A nanobody against a putative pilin chaperone from Klebsiella

The surface that this nanobody covered on its target, a putative pilin chaperone from Klebsiella, consisted mostly of beta strands, with adjoining loops and a short stretch of helix. It offered many small serines and alanines, along with a phenylalanine, a proline and an arginine.

The target sequence, possibly a single domain of the protein: MAAEKIAAEKALSWALAPTGNGLRVSNASARYITIDSITLNGQKHAAGMVAPFSSLEIAPKGVALRTLPAKFSFTTINDYGAVVNHNYPQ

The starting nanobody: EVQLQESGGGLVQAGGSLRLSCAASGSSLSGYAMGWYRQAPGKQREVVAVITPGGVAGYVDSVKGRFTISRDNAKNTVYLQMNSLKPEDTAVYYCNVLQPPGSTSPEWGKGTLVTVSS

Here is the predicted structure of the unmutated complex.
């Protein structure tokens, strides 16, 4: 449980989307990582599955992002189907 | 707008080594996960190595143990040390921000050709 949480946090990295519209999350691991949701300013936003060695852009509706938020939370779904909570920064 | 310039390719015999560099200009890439990709003739561009902003590296199985990705954020540069090169490593090598499928932004550089002879 704790090892899986640490592995996901280690593999994931977050930045503003280069397009300027949303966030980009990147996966440096050989495994799919399913991001169930992100929570920005108390608002929950759907995310998605991040393929191995790839990235995903997330465009939260109703949120204008000029910089990467200083803090936020997100959830992943582990190999057993359980929701795992994470905090950014990790 | 960021521009990516790959260098360090060349002709090398099997078992040899090369060090590739990827210099970025226009914008800092220090906050982004970066990838090295390669494209052999007639094939699609494929990722071979990834490095996070914090320095965590990942590799596809075919290069694991032979290739090492690193970065120098002060120089806005990413490197790929390639050891124990094989003919199947022959490709044009590119760097970029780690891309989702079908992404065109940032644009790709011209790449650097690596040719490994047997």

All structures and outcomes described here were computed predictions, untested by experiment. Residues were numbered sequentially along each chain, without an antibody numbering scheme. Each round was built on, and compared with, the best design so far, called the parent.

Round 1 made the substitution Y59T in the binder's CDR2, where the tyrosine only grazed target F53. It was predicted to be very damaging, and the variant could not be placed reliably on the target. So slight a contact hardly explained the loss, and the tyrosine may instead have supported the nanobody's own structure.

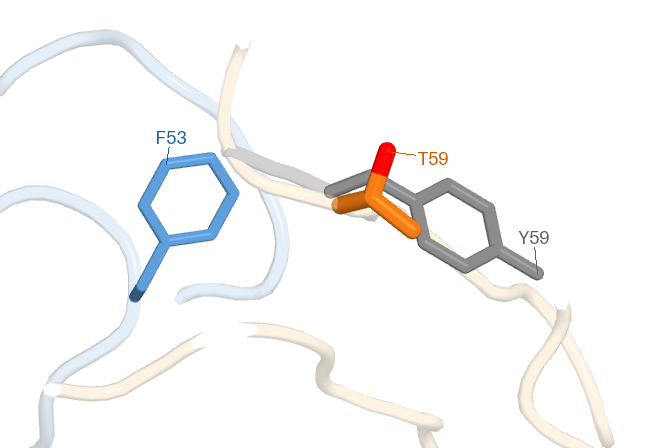
Y59T laid onto the parent's pose near target F53, with the old side chain in gray, the new one in orange and the target in blue. These views use one predicted model apiece and draw its polar contacts as dashes; a bond that most other predictions lack is treated as absent in the text.

In round 2, P53V replaced a CDR2 proline that rested against target S13. The variant was predicted to bind much more weakly and had no dependable pose. Valine is similar in size but lacks the ring that restrains the backbone, so the proline probably helped shape the loop.

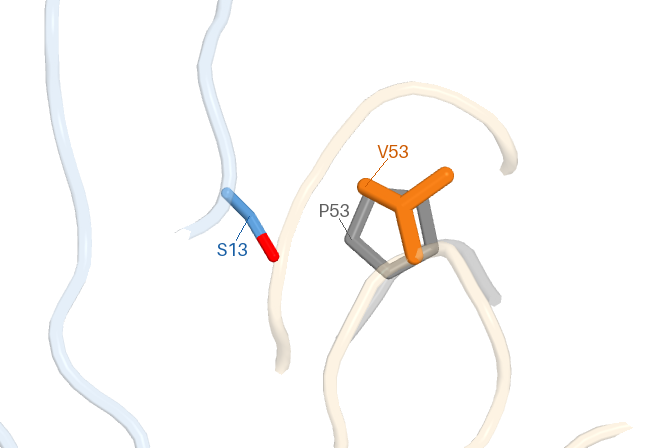
P53V beside target S13.

Round 3 combined G58S/Q99F/P100W. In CDR2, G58 lay at the fringe of target A28 and F53. In CDR3, the backbone of Q99 hydrogen-bonded to target S54, and P100 leaned on target R24 and S55. The combination was computed to be highly unfavorable, leaving the binding mode uncertain. Adjacent aromatic residues may have crowded the target's strands, but no substitution could be blamed individually.

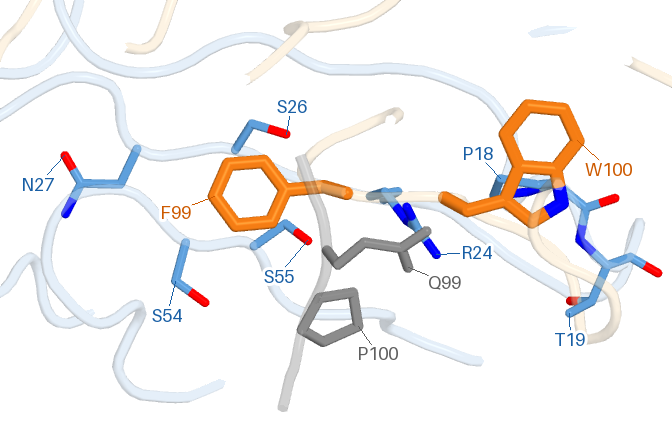
Q99F and P100W laid onto the parent's pose, with target residues including R24, S54 and S55.

Round 4 tested Y59V, again replacing the tyrosine at the edge of target F53. Valine was predicted to be very harmful, and no convincing complex emerged. Threonine and valine are both short and branched at the beta carbon, which suggested that this shape suited the position poorly, whatever its polarity.

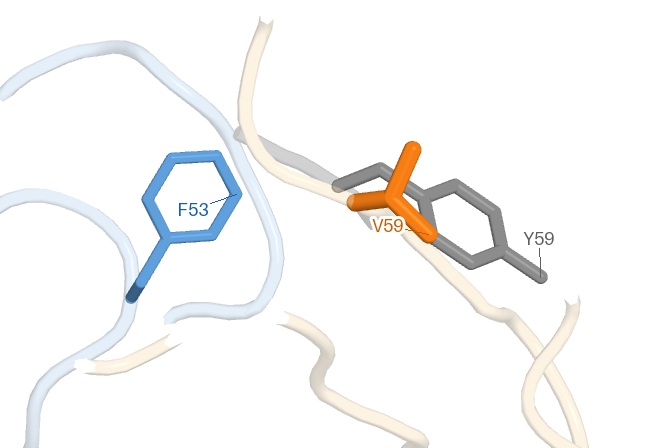
Y59V laid onto the parent's pose near target F53.

In round 5, S105Y changed a CDR3 serine that just reached target P18 and R24. This was predicted to be advantageous, and the variant became the parent. The tyrosine lay against target P18. Aromatic rings pair well with proline rings, a plausible source of the gain.

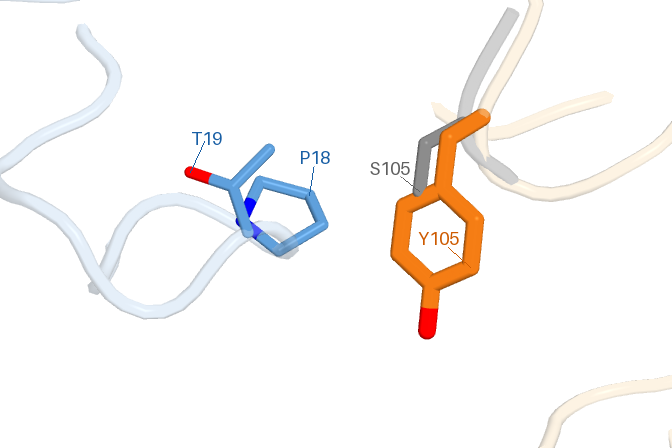
S105Y with target P18 and T19.

Round 6 introduced A33L in CDR1, where the alanine lightly touched target S13 and S26. Much weaker binding was predicted, with no well-defined pose. The gap between the proteins was probably too narrow for leucine.

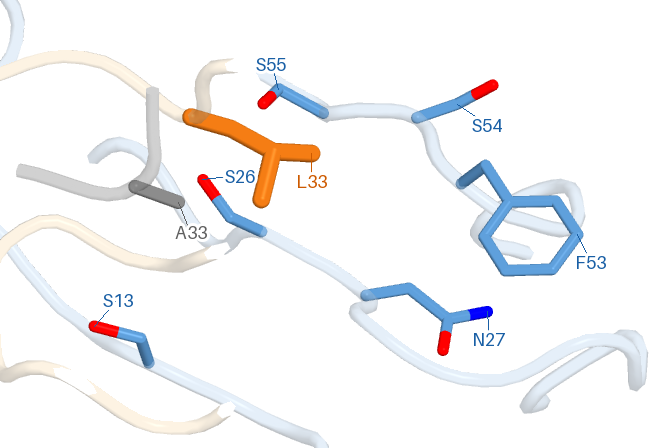
A33L among target residues including S13, S26 and F53.

Round 7 made T52L, at a CDR2 threonine in loose contact with target K10, A11, S13 and A28. The variant was predicted to bind more tightly and was carried forward. Leucine nestled against target A11, L12, S13 and A28. Its longer, nonpolar side chain apparently filled space that threonine had left open.

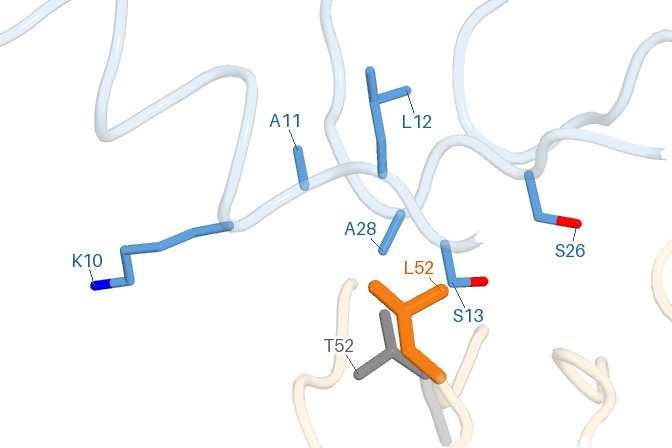
T52L with target residues including A11, L12, S13 and A28.

In round 8, V50P altered a CDR2 valine seated against target A28 and F53. The substitution was predicted to be severely damaging, and the nanobody's position became uncertain. Proline has no backbone amide hydrogen and may have distorted the local structure as well as disturbing a hydrophobic contact.

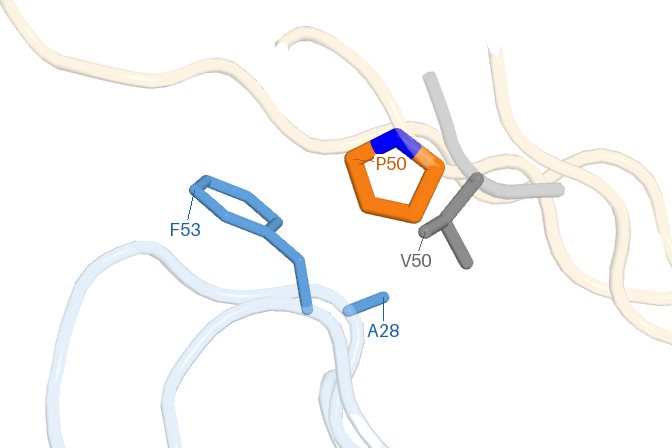
V50P beside target A28 and F53.

Round 9 tried P106D, at a CDR3 proline with no lasting contact to the target. It was predicted to be tolerated, without clear benefit, and the parent was retained. The aspartate also stayed clear of the target. Binder Q99 gained a main-chain hydrogen bond with target S55 while binder Y105 lost its packing against target P18, changes that may have offset each other.

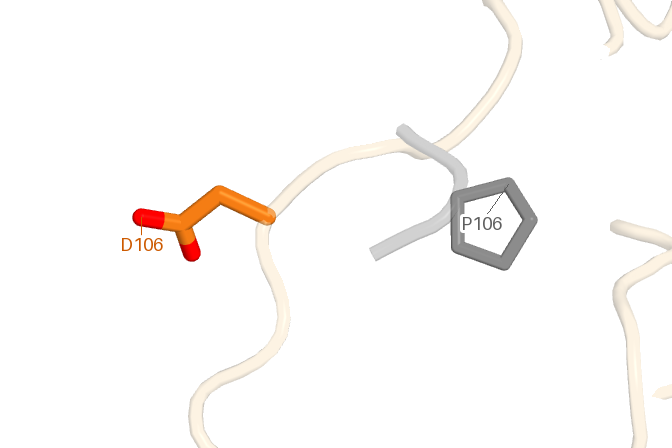
P106D with the parent laid onto the variant's pose and no target residue near enough to draw.

Round 10 brought L98N/P100D/P101Q into CDR3. L98 lay against target F53 and S54 and hydrogen-bonded through its backbone to target R24 and S55. P100 rested on target R24, and P101 skimmed target S54 and S55. Together the substitutions were computed to be strongly unfavorable. N98 kept the backbone bonds and the contact with target S54, but hydrogen-bonded to the backbone of target F53 instead of packing against that residue. D100 only brushed target S55 and E57, and Q101 made no consistent contact. The loss of nonpolar packing or of proline rigidity could have been responsible.

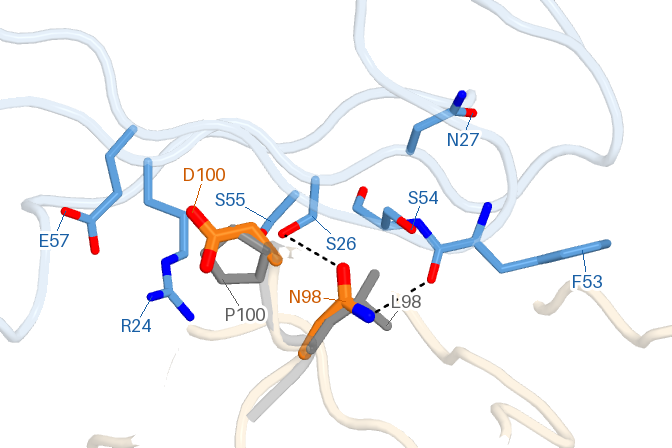
L98N and P100D with target residues including R24, F53, S55 and E57.

Round 11 joined Y32F/L98K/S103N. In CDR1, Y32 covered target A15 and P18 and hydrogen-bonded to the backbone of target L16. L98 held the contacts just described, and S103 in CDR3 grazed target R24. This variant was predicted to bind far more weakly and had no reliable placement. Removing the tyrosine hydroxyl and putting a charge into a packed site were both plausible causes, but their effects were not separated.

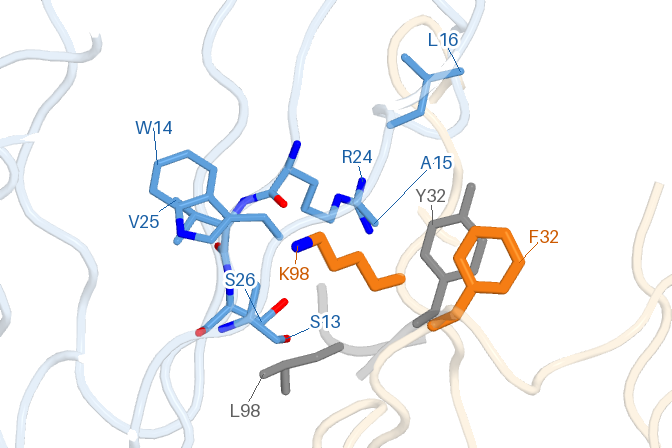
Y32F and L98K laid onto the parent's pose, with target residues including A15, L16 and R24.

Round 12 made A57S/Y59L/P100A. In the parent, A57 of CDR2 had no persistent target contact, Y59 grazed target F53, and P100 rested on target R24. The set was predicted to be helpful, and all of it passed into the new parent. S57 lightly touched target A28, L59 remained at the edge of target F53, and A100 settled against target S55 and L56. Binder Q99 gained a backbone-to-backbone hydrogen bond with target S55, and binder S103 a hydrogen bond to target R24. Alanine may have let CDR3 align better with the target strand, although the credit belonged to the set. Leucine was evidently acceptable at binder position 59 in this company, perhaps because it is longer than threonine and valine and branches farther out.

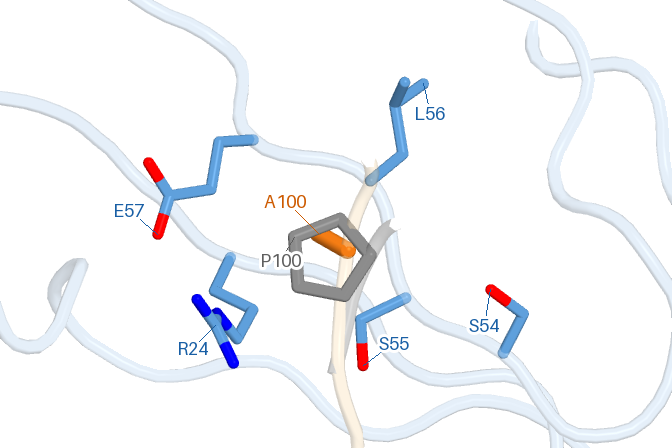
P100A with target R24, S54, S55, L56 and E57.

In round 13, A33V replaced the alanine close to target S13 and S26. The substitution was predicted to be harmful. Valine pressed against target S26, but binder L52 lost its packing with target L12, as did binder P53 with target S13. The added bulk seemed to prop CDR2 away from the surface.

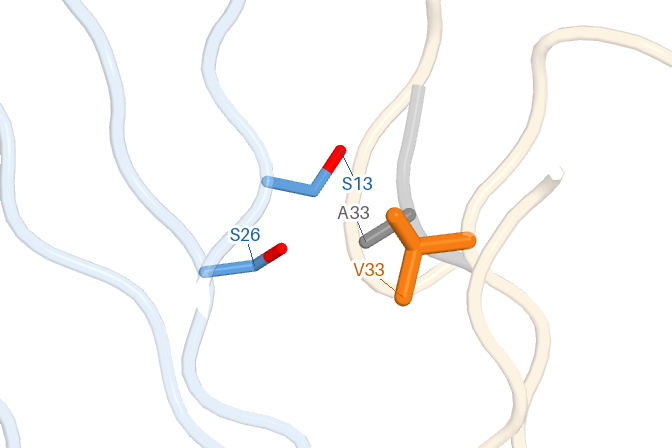
A33V with target S13 and S26.

Round 14 tested A33N at the same alanine, beside target S13 and S26. It was computed to be very unfavorable and yielded no trustworthy pose. Like leucine, asparagine branches at the gamma carbon, and its polarity apparently could not make up for the room it required.

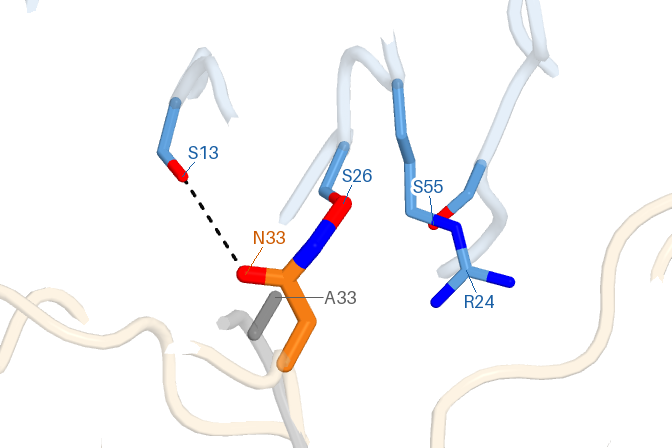
A33N with target S13, R24, S26 and S55.

Round 15 made A33T, again where alanine lightly met target S13 and S26. Weaker binding was predicted. Threonine behaved like valine, packing against target S26 while binder L52 and P53 loosened from target L12 and S13, respectively. The resemblance suggested that size and shape mattered more here than polarity.

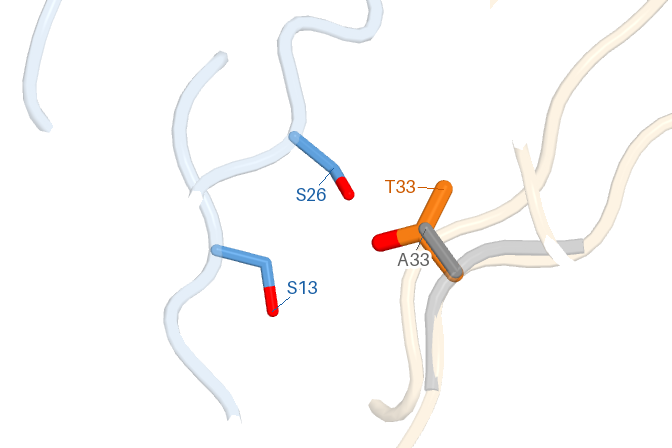
A33T with target S13 and S26.

In round 16, L29F changed a CDR1 leucine that made no sustained contact with the target. It was predicted to be harmless but no improvement, so the parent stayed. Phenylalanine did not engage the target either, which probably explained the indifference.

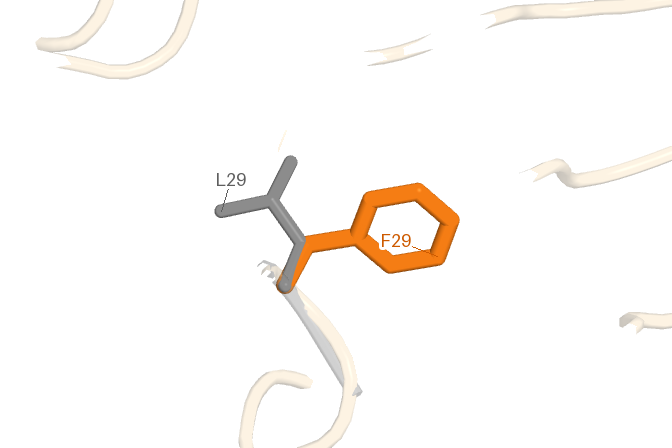
L29F, with no target residue near enough to draw.

Round 17 introduced P101I, at a CDR3 proline that skimmed target S55. The substitution was predicted to be highly damaging. Isoleucine found no stable contact, and binder A100 lost its packing against target L56. The proline may have served mainly to hold its neighbor in place.

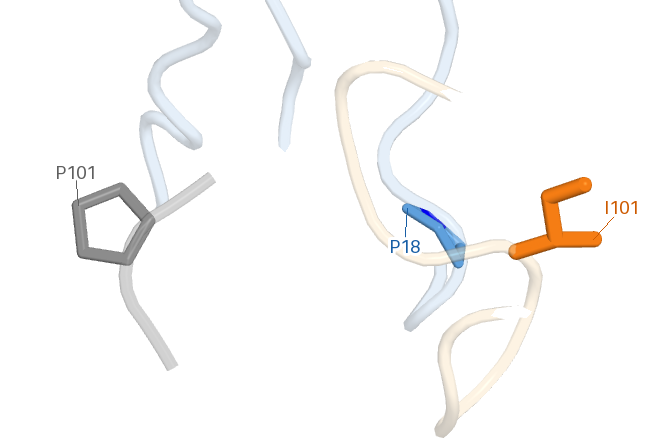
P101I near target P18, with the parent laid onto the variant's pose.

The best design was the one from round 12. It carried T52L/A57S/Y59L/P100A/S105Y, had a confidently modelled interface, and was predicted to bind much more tightly than the starting nanobody.

Its sequence: EVQLQESGGGLVQAGGSLRLSCAASGSSLSGYAMGWYRQAPGKQREVVAVILPGGVSGLVDSVKGRFTISRDNAKNTVYLQMNSLKPEDTAVYYCNVLQAPGSTYPEWGKGTLVTVSS

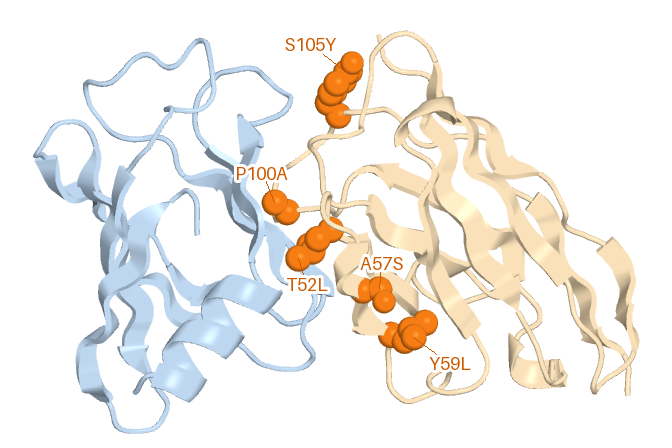
The final complex, with the target in pale blue, the binder in pale orange and the side chains that differ from the start as orange spheres.

Against this target, the predictions favored nonpolar packing combined with backbone hydrogen bonds. Binder V50 and L98, with framework residues V47 and V60, gathered around target F53, while a leucine at binder position 52 covered target A11, L12, S13 and A28. Tyrosines at binder positions 32 and 105 met target P18, the former also bonding to the backbone of target L16. The backbone of binder residues 98 and 99 engaged target R24, S54 and S55, supported by a small alanine at position 100 and a hydrogen-bonding serine at 103. Of the retained substitutions, only T52L and S105Y were tested alone.

The predictions also favored keeping alanine at binder position 33 and proline at 53 and 101. They disfavored proline at 50, short beta-branched residues at 59, and the combinations that put aromatic or charged residues at 98 to 100. A light contact marked room for a larger side chain at binder positions 52 and 105, but at 33 every larger residue tried was computed to be unfavorable.